Side-chain swaps in a minibinder against a DUF4268 domain-containing protein

The target was a DUF4268 domain-containing protein from Bacteroidota, possibly a single domain of it. Its site combined a largely hydrophobic patch, formed by helices, with acidic residues nearby and the loop that ends the chain.

Target sequence: MYGKAEAAQLRQAFWTTFGQYMAPVPSAEGETINWINYRTGLKHVQLRMRTEGRRATIGLELVHPDADIRALHFEQLQALSNMLPPVPGQSWDWQPDAEENGQPMSRVQQQLDGVSPLNREDWPALISFFKPRLLALDEFWSQARYPLEDLM

Starting binder, 89 residues: MTPMETVDAINDEHQQLVAEAKTTKAKVDILGELVDKLRAHKSKHEDEFPKDDLLDAKRVIFLARVQHFGYVKLYKEENGLPPNATDLN

Structure prediction before any mutation:
């Protein structure tokens, strides 16, 4: 139903809308931050919110190219898992071996199926999925980054 | 001594001092020094570590930082300081 340009515009409109919803929300450290372009402060650790097809995901991704170093990063991140706030009714999925577009990674994520930013009726569900999980990951990272910063 | 043996020696010395320390603040200070020494040693000698030893050194530093973070938190609680306080005196 949508052409490439129209789909790209609708995806951009979703992320603009979500950014506006998040703009007044302070980080766990009480700061104003760019929630859409979240900065972990560590080169090989990234926070990613993704939509593809009818699926949404959010997580911390460990992307060091050396598999042994990436496994150590995952081991250490998982050792701090008790700092990661639960989201009611769902568990965080700890994946030591994952892949995104051919890039090997480790990650901790949650997933919502049956939603697309190309369907505006799905936007409330997408926002309700992303916002509490983004806040949970930020709260986690505000504490976990310190013991990890020499390692990553 | 190998670079990793030096890591273990520094860690063992400071862990003994932590065990003997009588105050939370003393433990905080000893662990802060431990982290600084381990980081400096790893940085200076990084190319001298075999790969598996370098991973082990990173594990030792990680545990020291977790331990330090835990005692800083405990000290703040004992002294009524906010969780984000940066000055412990």
């Amino acid at each position: 139903m949508y052409g490439k340009a129209e789909a790209a515009q609708l995806r951009q409109a979703f992320w603009t809308t979500f950014g506006q919803y998040m703009a007044p929300v302070p980080s766990a450290e009480g700061e104003t931050i760019n929630w859409i372009n979240y900065r972990t402060g560590l080169k090989h650790v990234q926070l990613r919110m993704r939509t593809e097809g009818r699926r949404a995901t959010i997580g911390l991704e460990l992307v060091h190219p050396d598999a042994d170093i990436r496994a150590l990063h995952f081991e250490q991140l998982q050792a701090l898992s008790n700092m990661l706030p639960p989201v009611p009714g769902q568990s965080w999925d700890w994946q030591p071996d994952a892949e995104e577009n051919g890039q090997p990674m480790s990650r901790v994520q949650q997933q919502l199926d049956g939603v697309s930013p190309l369907n505006r009726e799905d936007w409330p569900a997408l926002i309700s999925f992303f916002k509490p999980r983004l806040l949970a990951l930020d709260e986690f990272w505000s504490q976990a980054r310190y013991p990890l910063e020499d390692l990553m | 001594m190998t670079p990793m043996e030096t890591v273990d020696a520094i860690n063992d010395e400071h862990q003994q001092l932590v065990a003997e320390a009588k105050t939370t603040k003393a433990k905080v200070d000893i662990l802060g020094e431990l982290v600084d020494k381990l980081r400096a040693h790893k940085s200076k000698h990084e190319d001298e570590f075999p790969k598996d030893d370098l991973l082990d050194a990173k594990r030792v530093i990680f545990l020291a930082r977790v331990q330090h973070f835990g005692y800083v938190k405990l000290y703040k609680e004992e002294n009524g300081l906010p969780p984000n306080a940066t000055d412990l005196n």

None of these binders was made or assayed, so all structures and binding outcomes are computed predictions.

The starting binder engaged the site mainly through its third helix. That helix ran from the target's Asp66 and Asp68, past Leu72 and Pro147, to Met83 and Tyr146. From the binder's second helix, Arg39 paired with target Asp150. Each variant was made from the best design at that point, called the parent, and compared with it.

1. The F62S variant was set against the parent, and its predicted binding was judged far worse. Binder Phe62, in the third helix, had rested against target Gln76, Ala79, Leu80, Pro147, Leu148 and Leu151 at the center of the site. With serine, no reliable bound arrangement emerged. A small polar side chain presumably left this mostly hydrophobic pocket unfilled.

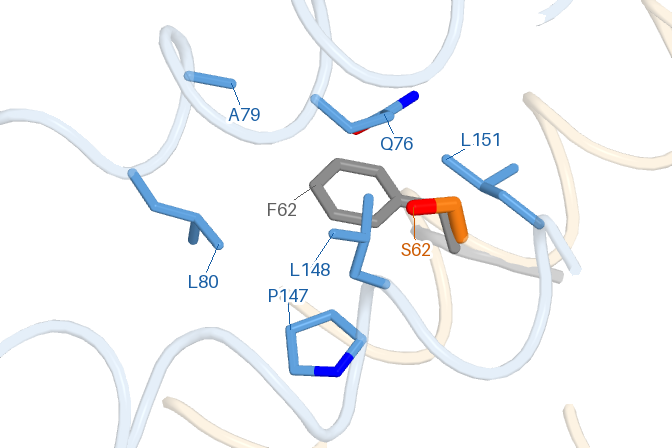
F62S, with the old side chain in gray, the new one in orange, and target Gln76, Ala79, Leu80, Pro147, Leu148 and Leu151 in blue. These views use one predicted model apiece and draw its polar contacts as dashes; some don't hold up in repeat predictions, and the text doesn't count them.

2. R59H appeared to impair modelled binding severely. One turn before Phe62, binder Arg59 had lain against target Leu72 and formed a salt bridge with Glu75. The variant could not be placed on the target with confidence. Histidine is shorter and mostly uncharged, so it may have lacked the reach and charge to serve both neighbors.

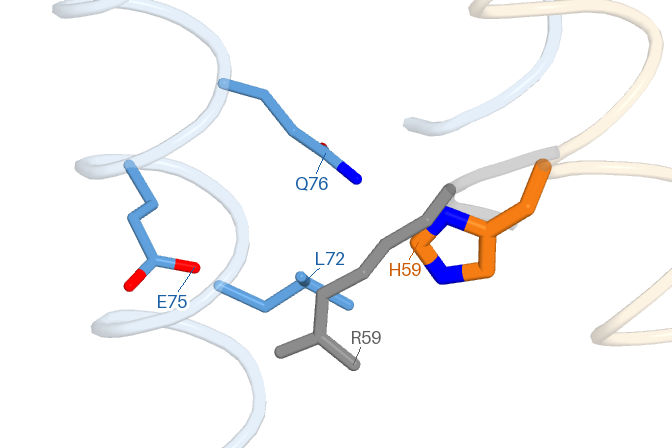
R59H beside target Leu72, Glu75 and Gln76.

3. After F69V, predicted binding deteriorated sharply. Binder Phe69, farther along the third helix, had covered target Met83, Gln143 and Tyr146, whereas the valine complex was too uncertain to interpret. Valine is also hydrophobic, but was probably too short to span this surface.

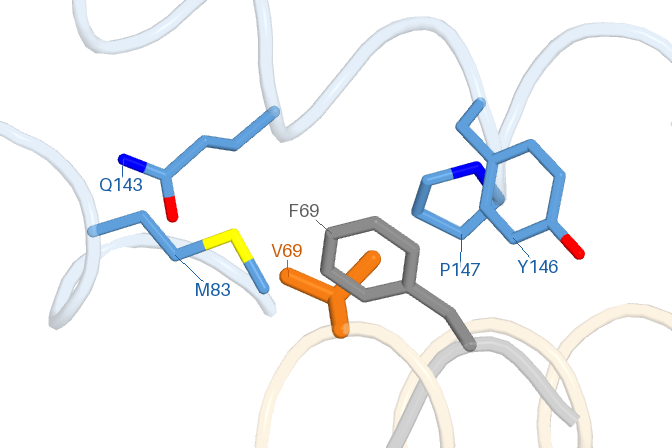
F69V with target Met83, Gln143, Tyr146 and Pro147.

4. The R65P variant was expected to bind far more weakly than the parent. Binder Arg65 had touched target Tyr146 and Pro147, hydrogen-bonded to the Tyr146 backbone, and formed salt bridges with Glu149 and Asp150. No dependable complex was obtained with proline. It has no backbone amide hydrogen, and likely disturbed the third helix as well as removing the polar contacts.

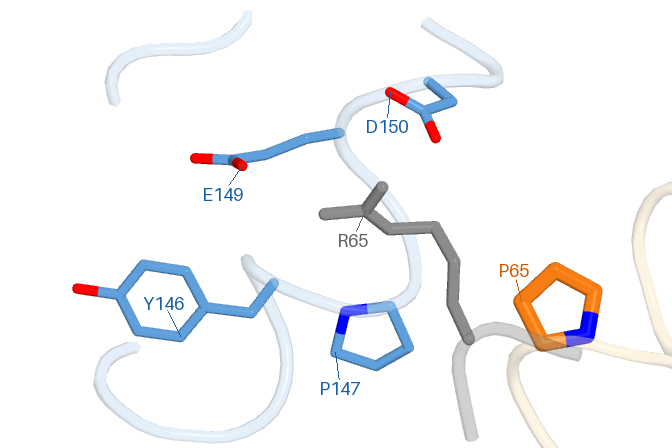
R65P near target Tyr146, Pro147, Glu149 and Asp150.

5. The H68W variant probably bound much less strongly, according to the prediction. Binder His68, in the third helix, had made a hydrogen bond to target Tyr146. With tryptophan the binding mode was unresolved, perhaps because the larger ring could neither fit the space nor reproduce that bond.

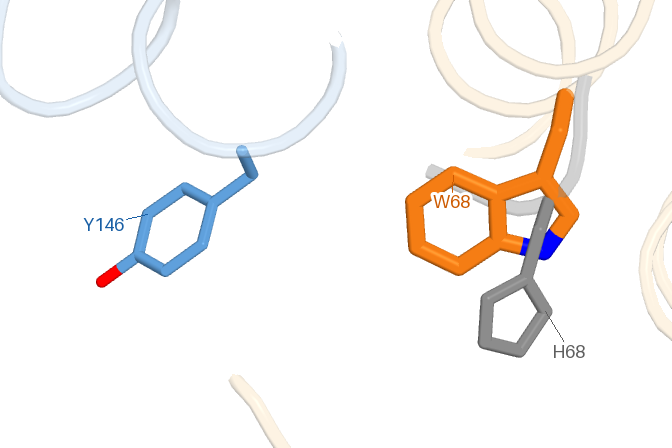
H68W next to target Tyr146.

6. The R65Q variant was compared with the parent, and its computed binding was judged worse. Glutamine kept the contact with target Pro147 but gave up those with Tyr146, Glu149 and Asp150. Binder His68 also lost its hydrogen bond to Tyr146. The neutral side chain seemed to remove arginine's polar interactions with nothing gained in return.

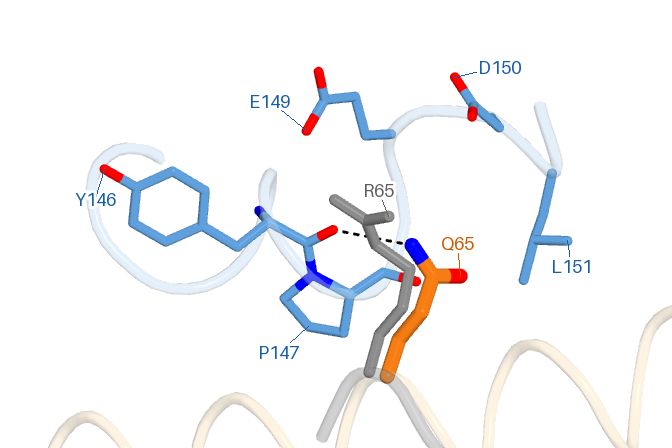
R65Q among target Tyr146, Pro147, Glu149, Asp150 and Leu151.

7. R65I appeared to weaken predicted binding. Like glutamine, isoleucine touched only target Pro147. The losses spread along the binder: Phe62 left Pro147, and both the His68 hydrogen bond and the Phe69 contact with target Tyr146 disappeared. The branched side chain may have held this stretch of helix away from the target.

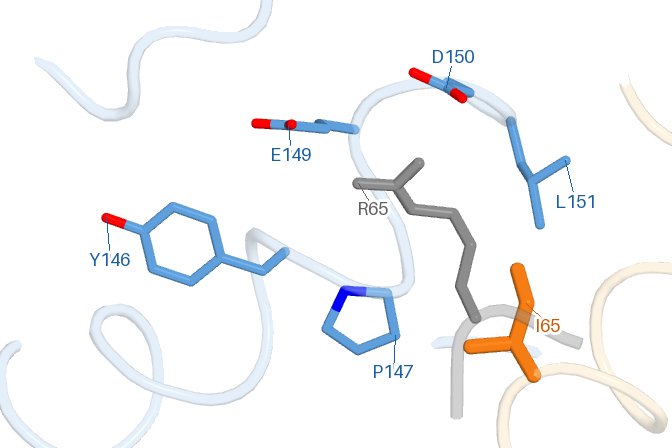
R65I with target Tyr146, Pro147, Glu149, Asp150 and Leu151.

8. Modelled binding fell steeply after R59A, and the binder had no well-defined position on the target. Alanine lacks both the long chain that had met target Leu72 and the charge that had paired with Glu75. Since alanine suits helices, the missing side chain was a likelier cause than a damaged fold, although length and charge could not be separated.

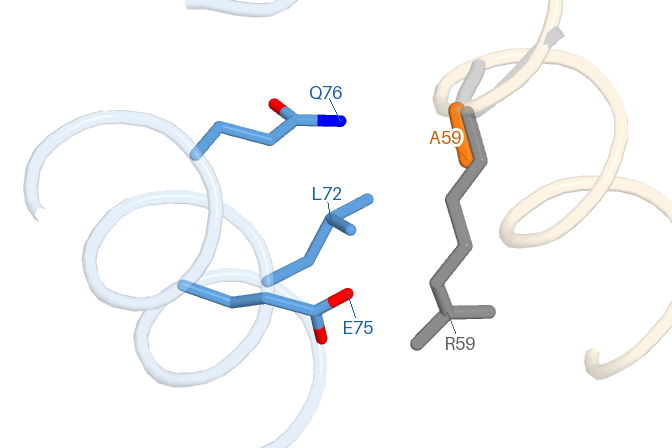
R59A, laid onto the parent's pose, with target Leu72, Glu75 and Gln76.

9. The F62M variant was expected to bind much more weakly than the parent, which was still the starting design. No trustworthy complex remained to show whether methionine kept the ring's contacts around target Ala79, Leu80 and Leu148. Hydrophobic character alone seemed insufficient, suggesting that the pocket preferred a flat, rigid group.

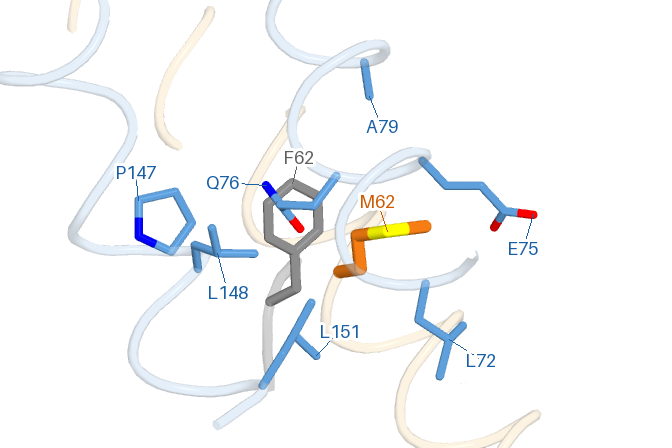
F62M amid target Leu72, Glu75, Gln76, Ala79, Pro147, Leu148 and Leu151.

10. The R65A variant was weighed against the parent, and its predicted binding was judged far better. Alanine retained only the contact with target Pro147, but binder Arg39 took over the hydrogen bond to the Tyr146 backbone and the salt bridge with Glu149. Binder Leu55 also reached target Asp68. In exchange, binder Arg59 lost its salt bridge with Glu75, Phe62 its contact with Leu151, and Phe69 its contact with Tyr146. A small, helix-friendly residue plausibly made room for Arg39, a compensation seen with neither glutamine nor isoleucine. This variant became the parent.

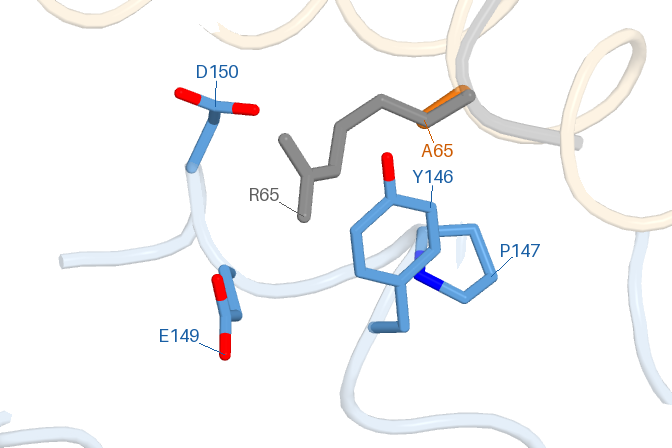
R65A beside target Tyr146, Pro147, Glu149 and Asp150.

11. F62Q appeared to impair computed binding greatly. In the new parent, binder Phe62 still sat among target Gln76, Ala79, Leu80, Pro147 and Leu148. Glutamine gave no convincing bound structure, consistent with the cost of burying a polar amide in place of an aromatic ring.

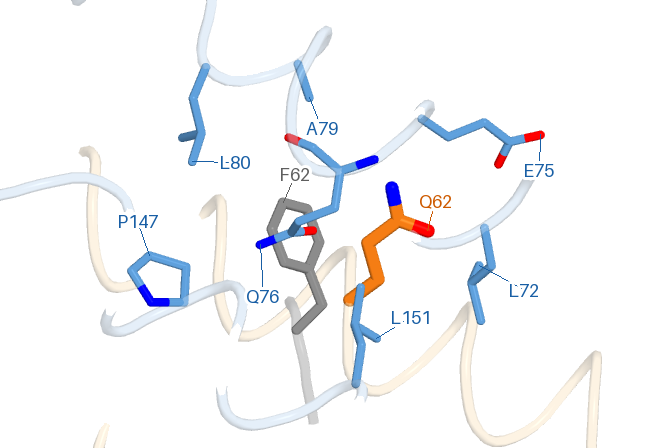
F62Q with target Leu72, Glu75, Gln76, Ala79, Leu80, Pro147 and Leu151.

12. After R39Y, predicted binding deteriorated markedly. Tyrosine in the binder's second helix still touched target Asp150, but the salt bridges with Glu149 and Asp150 and the hydrogen bond to the Tyr146 backbone were gone. Binder Leu55 lost target Asp68 and Ile69, and Lys58 lost a hydrogen bond to the Asp150 backbone. Binder Ile61 and Phe62 gained target Leu151, and Arg59 regained Glu75, but these did not compensate. With Arg65 absent, this acidic stretch probably depended on Arg39 for a positive partner.

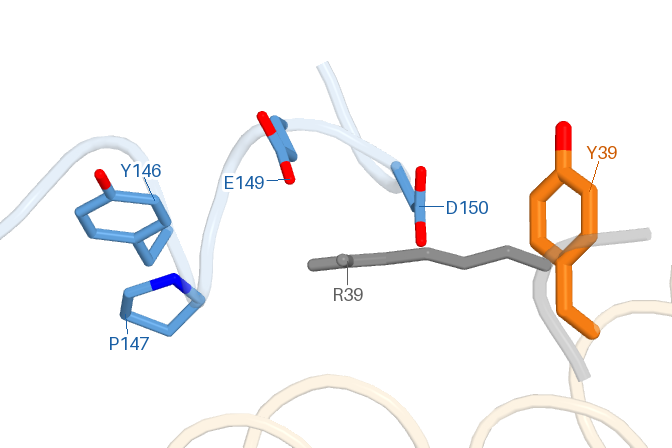
R39Y near target Tyr146, Pro147, Glu149 and Asp150.

13. The F62Y variant was expected to bind far more weakly than the parent. The swap added only a hydroxyl to the binder's central ring, yet left its placement on the target uncertain. The pocket around target Leu80 and Leu148 may have offered that group neither space nor a hydrogen-bond partner.

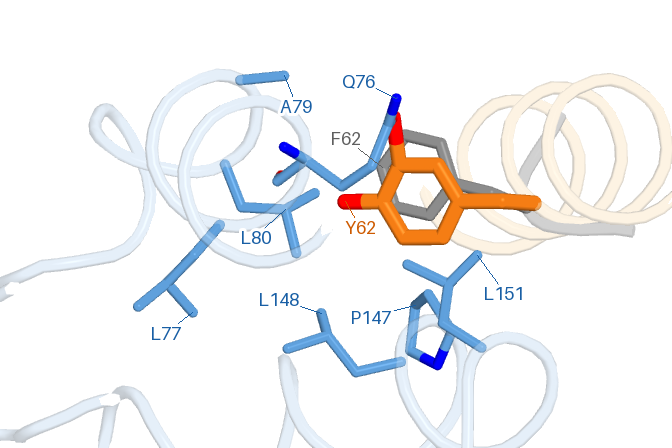
F62Y among target Gln76, Leu77, Ala79, Leu80, Pro147, Leu148 and Leu151.

14. The K51W variant probably bound far less strongly, as modelled. Binder Lys51, early in the third helix, had formed salt bridges with target Asp66 and Asp68. Tryptophan lay against both and Ile69, and hydrogen-bonded to Asp68, while binder Ala65 gained target Tyr146. However, both salt bridges vanished, and binder Leu55 lost target Asp68, Ile69 and Leu72. Bulk seemed a poor substitute for charge at this acidic edge.

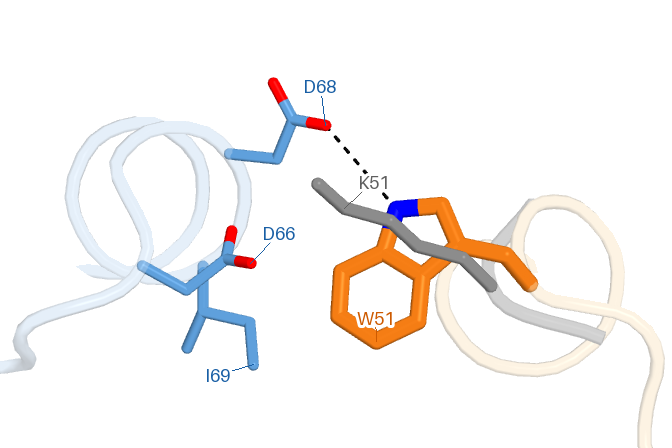
K51W with target Asp66, Asp68 and Ile69.

15. The F62L variant was assessed against the parent, and its computed binding was judged far worse. The phenylalanine's seat between target Leu80 and Pro147 gave way to a complex that could not be modelled reliably. As with methionine, an aliphatic side chain apparently could not match the ring's size and shape.

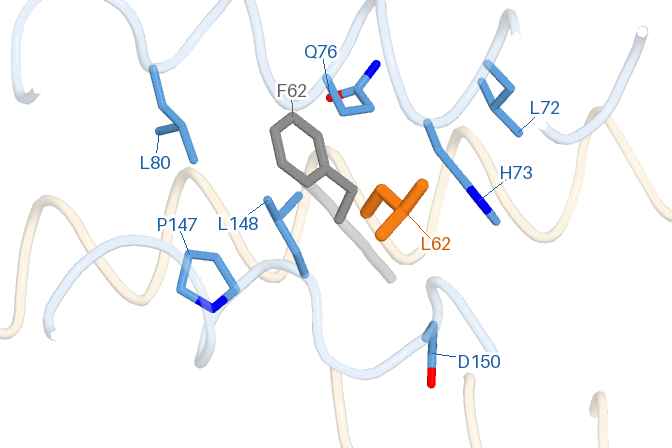
F62L amid target Leu72, His73, Gln76, Leu80, Pro147, Leu148 and Asp150.

16. K58I appeared to improve predicted binding. Binder Lys58, in the third helix, had touched target Leu72 and hydrogen-bonded to the Asp150 backbone. Isoleucine gave up that bond and nestled against Leu72, Asp150 and Met152. Binder Leu54 also reached Met152, Val35 met Tyr146, and Arg39 settled against Glu149. Binder Lys51 and Leu55 lost packing against target Asp68, and Leu55 against Ile69. The benefit plausibly came from a more hydrophobic surface for the target's terminal methionine. The swap was carried forward with R65A.

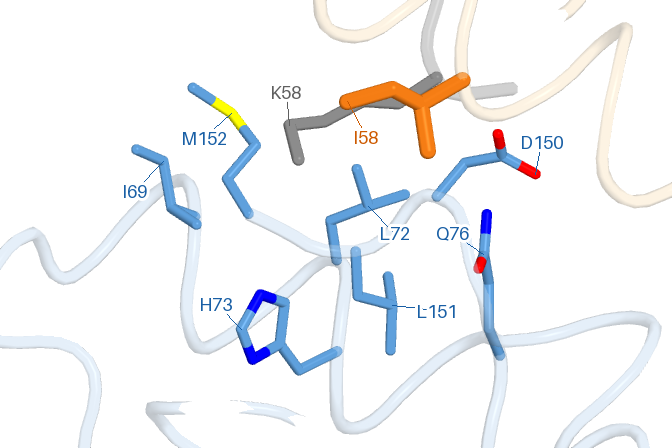
K58I with target Ile69, Leu72, His73, Gln76, Asp150, Leu151 and Met152.

17. Modelled binding declined after I58Y. Tyrosine kept target Leu72 and Asp150 and added Ile69 and His73, but lost Met152. Binder Leu54 lost Met152 too, and Arg39 no longer packed against Glu149, while Lys51 and Leu55 recovered their earlier contacts. The larger ring seemed to undo much of the previous rearrangement, suggesting that Met152 was the more useful partner. Ile58 stayed.

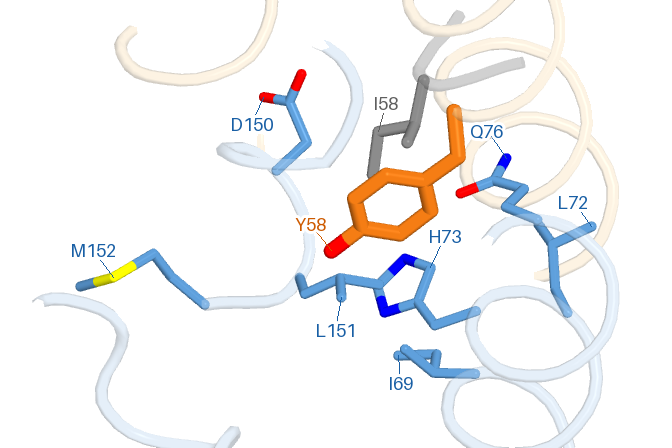
I58Y beside target Ile69, Leu72, His73, Gln76, Asp150, Leu151 and Met152.

18. The F69M variant was expected to bind more tightly than the parent. Binder Phe69 had by then touched only target Met83 and Gln143. Methionine kept both and added Tyr146 and Pro147. Its long, flexible chain probably followed this surface better than a rigid ring, with reach that valine lacked. The swap was kept.

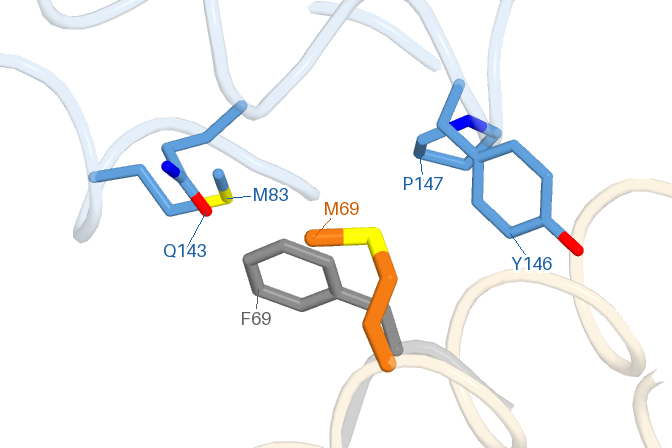
F69M near target Met83, Gln143, Tyr146 and Pro147.

The best design overall carried K58I, R65A and F69M. It was predicted to bind far better than the starting binder, and its interface was modelled with confidence.

Final binder: MTPMETVDAINDEHQQLVAEAKTTKAKVDILGELVDKLRAHKSKHEDEFPKDDLLDAIRVIFLAAVQHMGYVKLYKEENGLPPNATDLN

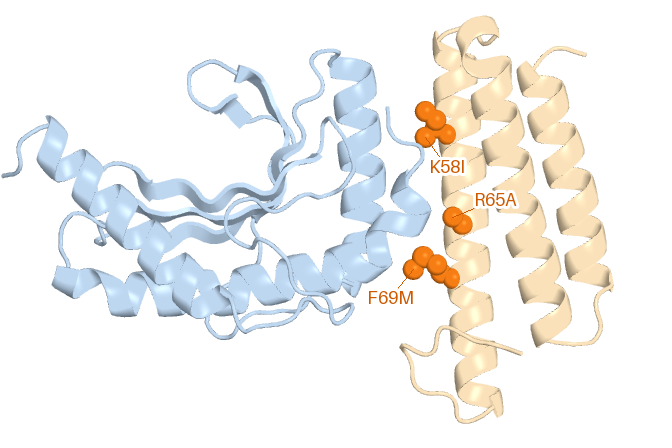
The whole final complex, with the target in pale blue, the binder in pale orange, and side chains that differ from the start as orange spheres.

For this target, the predictions favored a helix anchored by phenylalanine at binder position 62, where serine, glutamine, methionine, leucine and even tyrosine all fared far worse. Around that anchor they favored nonpolar side chains sized to their surroundings: isoleucine at 58 against target Leu72 and Met152, alanine at 65 against Pro147, and methionine at 69 across Met83 and Tyr146.

They also favored positive charges facing the acidic rim, with binder Arg39 at target Glu149 and Asp150, Lys51 at Asp66 and Asp68, and Arg59 across Leu72. The salt bridge from Arg59 to Glu75 was present in the final design but came and went along the way, so it probably explained only part of that residue's value. Binder His68 supplied a hydrogen bond to target Tyr146. The predictions argued against large aromatics at binder positions 39, 51, 58 and 68, shorter side chains such as alanine or histidine at 59 and valine at 69, and proline or bulky residues at 65.